Mutational analysis of a minibinder against a DUF59 domain-containing protein

The target was a DUF59 domain-containing protein from Acidimicrobiia: MESGLSLALSAEHERAETADRRVGSVTGNVRTVLAIDVIDALRGVDDPEYPGVSVVDMGMIASAEVADRRATVELITTFSGCPAHDVITTDIVAAVGALDGIDHVEVRRSTERWDTARLSDHARAVMTREFTVSVALPGKPTECPRCGAAALVEQSPFGPARCRAVHRCGACGEVVEVLRS

The starting design was a helical minibinder of 74 residues: MSEYEKVYEELIREVEKGDLRNSLIATFRGTRLALSSKEYAKKLLELFEKKVMPVFKDPEDQQNSINFFRFLMQ

The two are predicted to dock like this:
């Protein structure tokens, strides 16, 4: 199941007691956009670092709200001052603004801090399988995604973006990015 | 053509597009190549200093990238 979906499900659960507002009301010739429609559009917006992993799967969406044909998306970036923020914001505006019934999209930076617990199971799987990334968890040894050994040795505390440490596996020699909070 | 050379040529094409999106993609993908080969780490540092660093607007991001690539040259 999608752990990144839990943020959207939490907001949807607060509103889910009215089942007749499920996905995209079609009363008359005006479509009513719901928060769940915004979240679904955001699943099509990838983090440019990890093609195939949406901003929803990355846990970067703190909230998505709709009022009076205006959508407001609150975005948590993986680190402050990230140049990818502008690219992601542009993509969010394009994806959400394409929904019938949305006239304006606002993307706000959240004051919440991103942390690795926000990643969905899908994000973790893709990052491990496709990008040779290990996700560091407190109190647990970080394993090499290629060979499984707990033998990663930090080579640099930062990559060209600040949020990833660069390691080398002492067992198999693989270069591994370690994603940490 | 080697696997590393194929990746490097693809990164050049992405960087030559000159926009922020493709420069970010090239930066992220180039990191893996740079860590795997000192020859390509040197080529990538030169490419990034010339073509990618000017695309970043925040001086702290520029300085952080410079520090990282200089670390790779050691």
């Amino acid at each position: 199941m999608e752990s990144g979906l839990s943020l959207a499900l939490s907001a949807e659960h607060e509103r889910a007691e009215t089942a007749d507002r499920r996905v995209g009301s079609v009363t008359g010739n005006v479509r009513t956009v719901l928060a769940i429609d915004v979240i679904d559009a955001l699943r099509g917006v990838d983090d440019p670092e990890y093609p195939g992993v949406s901003v929803v799967d990355m846990g970067m969406i703190a909230s998505a709200e709709v009022a009076d044909r205006r959508a407001t998306v609150e975005l948590i970036t993986t680190f402050s001052g990230c140049p990818a923020h502008d690219v992601i914001t542009t993509d969010i505006v394009a994806a959400v603004g394409a929904l019938d019934g949305i006239d304006h999209v606002e993307v706000r930076r959240s004051t919440e801090r991103w942390d690795t617990a926000r990643l969905s199971d899908h994000a973790r799987a893709v990052m491990t399988r496709e990008f040779t990334v290990s996700v560091a968890l407190p109190g647990k040894p970080t394993e090499c995604p290629r060979c499984g050994a707990a033998a990663l040795v930090e080579q640099s505390p930062f990559g060209p973006a600040r949020c990833r440490a660069v390691h080398r596996c002492g067992a198999c020699g693989e270069v591994v990015e370690v994603l940490r909070s | 053509m080697s696997e590393y050379e194929k990746v490097y040529e693809e990164l050049i094409r992405e960087v030559e597009k000159g926009d922020l999106r493709n420069s970010l993609i090239a930066t992220f993908r180039g990191t893996r190549l740079a860590l795997s080969s000192k020859e390509y780490a040197k080529k990538l540092l030169e490419l990034f200093e010339k073509k990618v660093m000017p695309v970043f607007k925040d001086p702290e991001d520029q300085q952080n990238s410079i520090n990282f690539f200089r670390f790779l040259m050691q």

The target site comprised loop residues 48–51, 79–81 and 158–162, a helical stretch from Pro83 to Asp91, and neighbouring side chains including Phe131, Arg164, Val166 and Glu177. All structures and binding effects described here were computed, and experiments might show otherwise. The starting design, which could not be placed reliably on the target, was the first working design, and each mutant was built from and compared with the working design of the moment. Mutations always refer to the binder.

(1) L24Y+R32H was predicted to be damaging. Both changes introduced rings into helix 2, replacing an aliphatic side chain and a flexible cation. Neither parent nor mutant had a dependable binding mode, so contacts could not explain the decline.

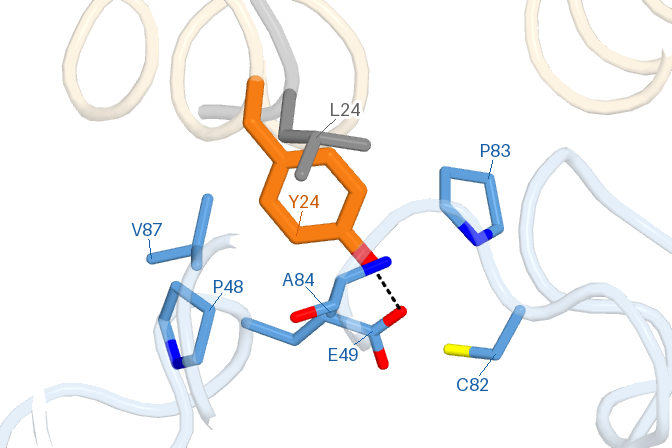
L24Y is shown with the old side chain in gray, the new one in orange and target residues, including Pro83, Ala84 and Val87, in blue. Dashes in these pictures mark polar contacts in a single prediction; only those that persist from model to model count as bonds in the text.

(2) L24I+F28M was predicted to be tolerated, with little change either way. Both helix 2 positions stayed hydrophobic, although one gained β-branching and the other lost its ring. Placement remained uncertain, and the mutations were not kept.

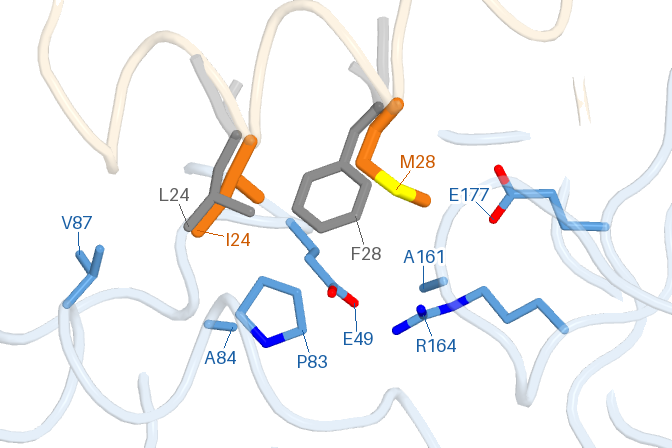
L24I and F28M are shown with target residues including Glu49, Pro83, Val87 and Arg164.

(3) L24E+F56V was expected to reduce affinity. It charged a hydrophobic position in helix 2 and shrank an aromatic loop residue. Lost nonpolar surface was a possible cause, but no reliable complex was available to support this.

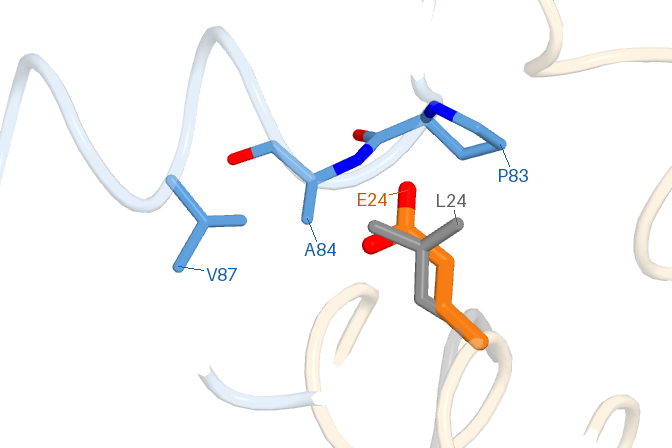
L24E is shown with target Pro83, Ala84 and Val87.

(4) For T27S+F68W, predicted affinity was essentially unchanged. Removing a methyl group in helix 2 and enlarging an aromatic ring in helix 4 left the binder without a settled position, and neither change was retained.

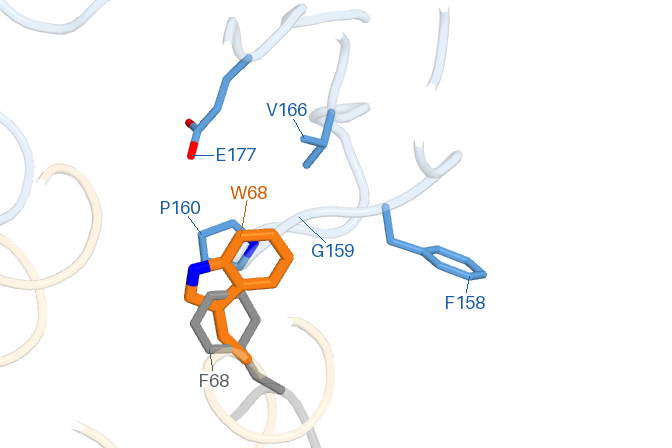
F68W is shown, with the old binder laid onto the new pose, beside target Phe158, Gly159, Pro160, Val166 and Glu177.

(5) E60R+F69W was predicted to be neutral. The charge reversal and the larger ring, both in helix 4, produced no convincing complex and were set aside.

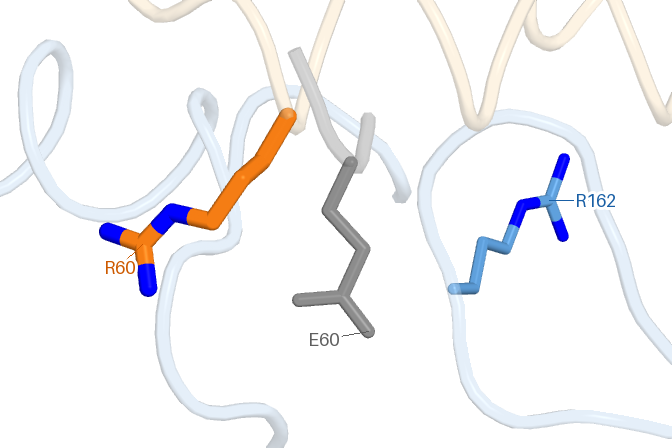
E60R is shown with target Arg162.

(6) A reduction in affinity was expected for R32L+L35E. The pair removed a positive charge from helix 2 and added a negative one a turn later. With the orientation still unresolved, no particular contact could be blamed.

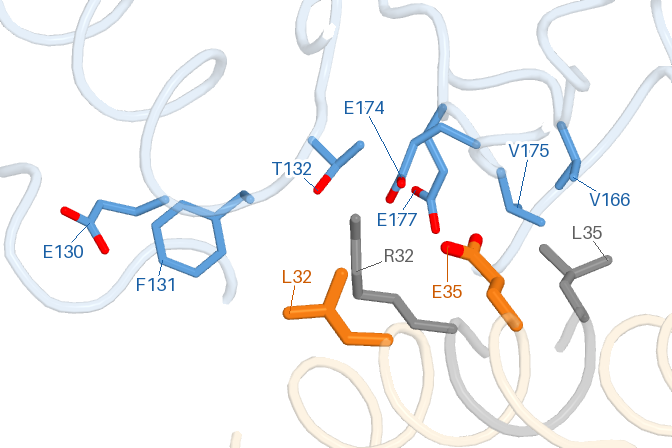
R32L and L35E are shown with target residues including Phe131, Val166 and Glu177.

(7) L20H+R21D was predicted to be damaging. Helix 2 exchanged a hydrophobic residue for a polar one and a base for an acid. The target's Asp86 and Asp91 might have repelled the new aspartate, although the geometry was too uncertain to tell.

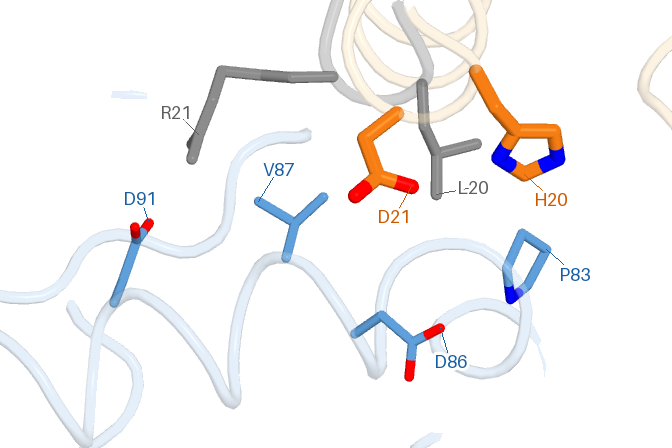
L20H and R21D are shown with target Pro83, Asp86, Val87 and Asp91.

(8) R32E+F68L made no appreciable difference to predicted affinity. It reversed a charge in helix 2 and removed a ring from helix 4, but tolerance in a binder with no defined placement said little about either position. The starting sequence remained the working design.

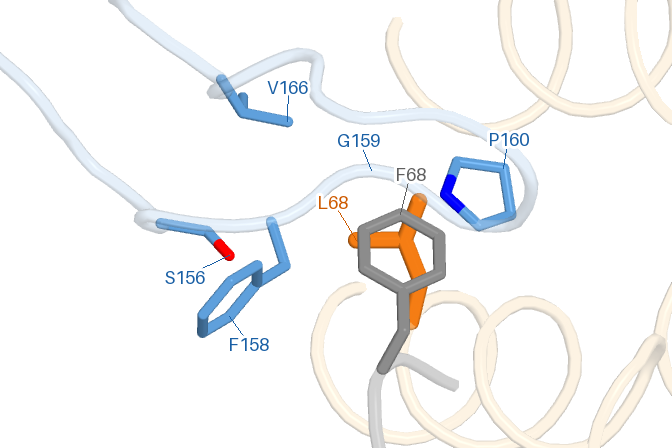
F68L is shown with target Ser156, Phe158, Gly159, Pro160 and Val166.

(9) I12V+R21K was predicted to be tolerated, without a clear gain. Specific contacts nevertheless emerged: Lys21 in helix 2 lay against target Val87 and formed a salt bridge with target Asp91. Val12 in helix 1 had no consistent partner. The mutant was not adopted.

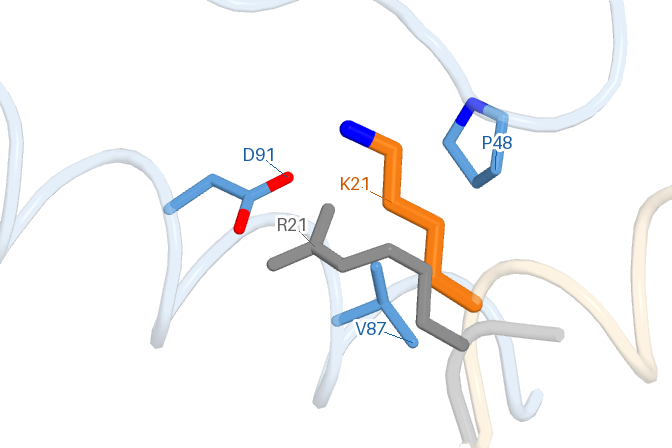
R21K is shown with target Pro48, Val87 and Asp91.

(10) R21K+V55I was expected to enhance affinity greatly, and it became the working design. Lys21 again met target Val87 and Asp91, an arrangement suited to its hydrocarbon stem and charged tip. Ile55 in helix 3, one carbon larger than valine, rested on the nonpolar ring of target Pro83. Since Lys21 had brought no gain alongside I12V, Ile55 probably mattered, alone or together with the lysine.

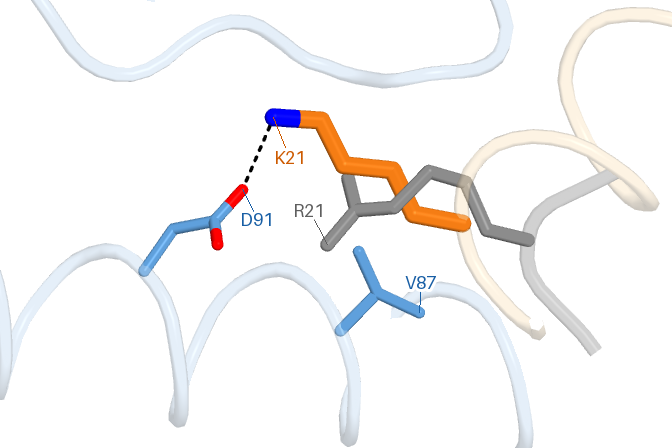
R21K is shown with target Val87 and Asp91.

(11) K21R+I25T was predicted to be severely damaging. Lys21 had engaged target Val87 and Asp91, and Ile25, a turn along helix 2, had covered target Pro48 and Pro51; the mutant no longer had a well-defined binding mode. The bulkier arginine tip may have fitted poorly, or the threonine hydroxyl may have been ill suited to the proline rings. Both mutations were discarded.

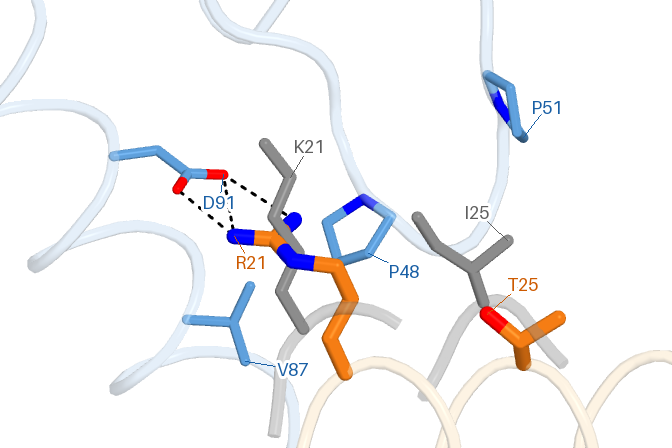
K21R and I25T are shown with target Pro48, Pro51, Val87 and Asp91.

(12) A large loss of affinity was expected from D61E+N67S, both in helix 4. Asp61 had formed a salt bridge with target Arg162, whereas the longer glutamate lay against target Gly81. Ser67 gave up the contact that asparagine had made with target Phe158, and binder Asn64 lost its interactions with target Gly159 and Arg162. New contacts from binder Phe28 to target Pro48 and binder Arg32 to target Glu177 apparently did not compensate. Side-chain length seemed important in this helix, and the working design stood.

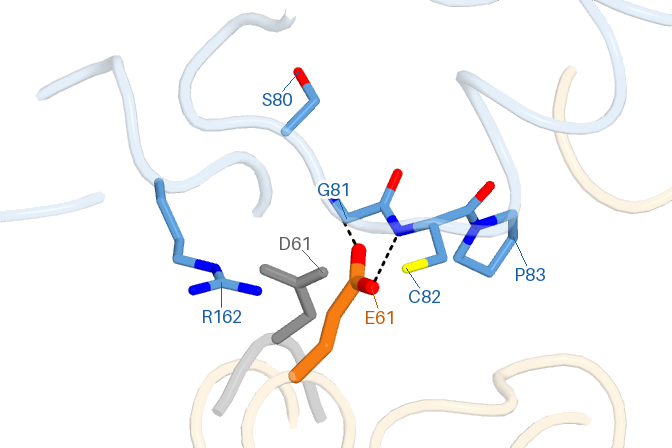
D61E is shown with target Ser80, Gly81, Cys82, Pro83 and Arg162.

(13) K21H+I55V was expected to reduce affinity sharply, and was not retained. The binder's position became uncertain again. Histidine, shorter than lysine and mostly uncharged, was a poor candidate for bridging to target Asp91, while valine offered less surface to target Pro83. Either or both could have been responsible.

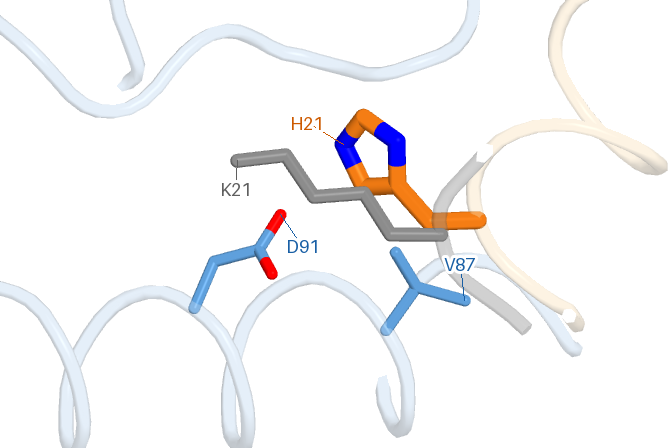
K21H is shown with target Val87 and Asp91.

(14) I12V+T27Y was predicted to be advantageous and was carried forward. Thr27 in helix 2 had made no persistent contact, but the longer tyrosine packed against target Pro160 and hydrogen-bonded to its backbone. Position 12 stayed out of the interface, making Tyr27 the likelier contributor, although it was not tested alone. The gain came even though binder Leu24 lost contact with target Val87 and binder Arg32 lost its hydrogen bond to the target Glu49 backbone.

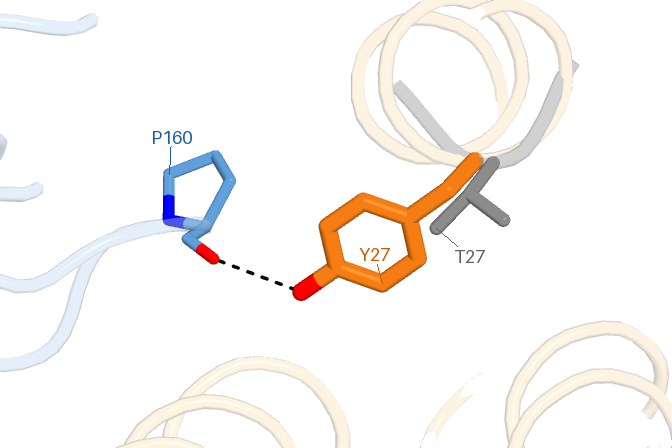
T27Y is shown with target Pro160.

(15) E60Q+F68I, in helix 4, was predicted to be highly damaging and was rejected. Neutral Gln60 lost the salt bridge that glutamate had made with target Arg162. Ile68 still touched target Phe158, Gly159 and Pro160 but, unlike phenylalanine, did not reach Val166. Binder Asp58 and Asn64 also disengaged from Arg162, and Asn64 from Gly159, while binder Phe28 and Arg32 gained contacts with target Pro48 and Glu49. Reduced charge pairing and poorer hydrophobic coverage were both plausible causes.

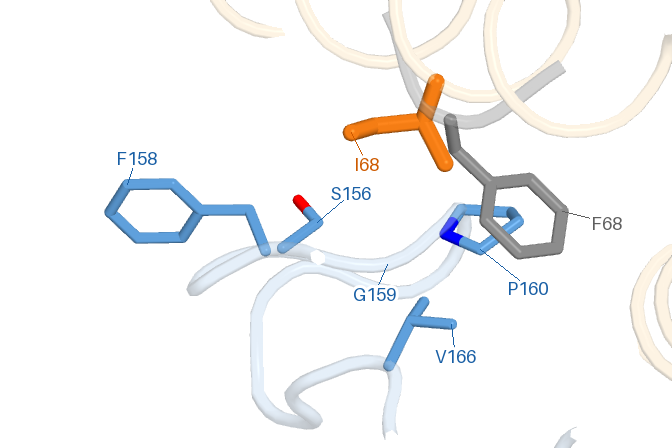
F68I is shown with target Ser156, Phe158, Gly159, Pro160 and Val166.

(16) I25V+S65N was expected to enhance affinity and was adopted. Val25 contacted target Pro48 and Pro51, where isoleucine had by then touched only Pro48. In helix 4, Ser65 had merely grazed target Pro160, whereas the longer asparagine packed against it and hydrogen-bonded to its backbone. Binder Thr31 gained a hydrogen bond to target Arg164, and binder Arg32 engaged the target's Glu49 backbone and Tyr50. The two mutations could not be credited separately. Binder Asn64 lost its Gly159 and Arg162 contacts here too, suggesting that these were dispensable.

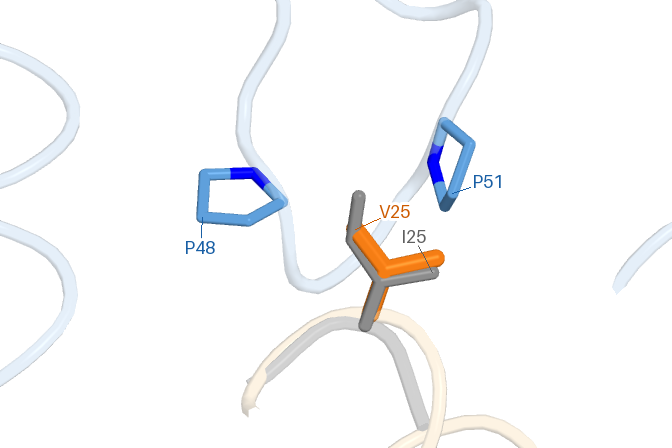
I25V is shown with target Pro48 and Pro51.

The best design overall was therefore I12V+R21K+I25V+T27Y+V55I+S65N, which had a confidently modelled interface and far better predicted binding than the start: MSEYEKVYEELVREVEKGDLKNSLVAYFRGTRLALSSKEYAKKLLELFEKKVMPIFKDPEDQQNNINFFRFLMQ

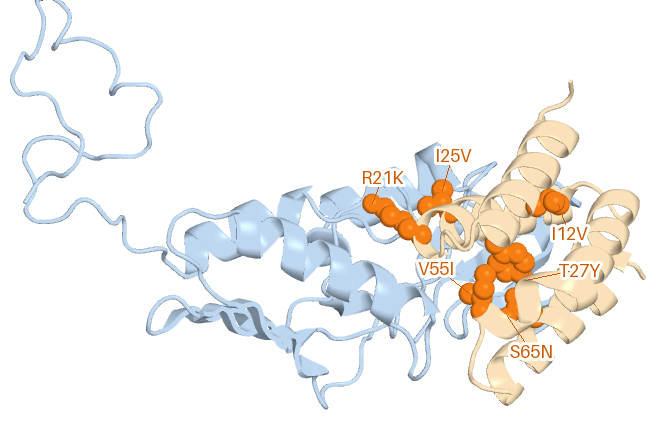
The final complex is shown with the target in pale blue, the binder in pale orange and side chains that differ from the start as orange spheres.

The predictions favored hydrophobic coverage of the target's prolines and neighbouring nonpolar residues. Binder Leu24, Ile55 and Phe56 gathered on target Pro83, Leu20 covered Val87, and Val25 covered Pro48 and Pro51. The target's 158–160 loop was met by binder Phe28 and by Phe68, which together with Phe71 also reached target Val166. The backbone at target Pro160 offered a hydrogen bond to a polar side chain of sufficient length, supplied by binder Asn65; Tyr27 had made such a bond when introduced but was not among the final contacts. The favored charges were lysine at binder position 21, facing target Asp91, and the acidic cluster of Asp58, Glu60 and Asp61 around target Arg162.

On the evidence of paired mutations only, the predictions argued against replacing Lys21, returning to valine at 55, making position 25 polar, neutralizing Glu60, lengthening Asp61, or shrinking Asn67 or Phe68 once the interface had formed.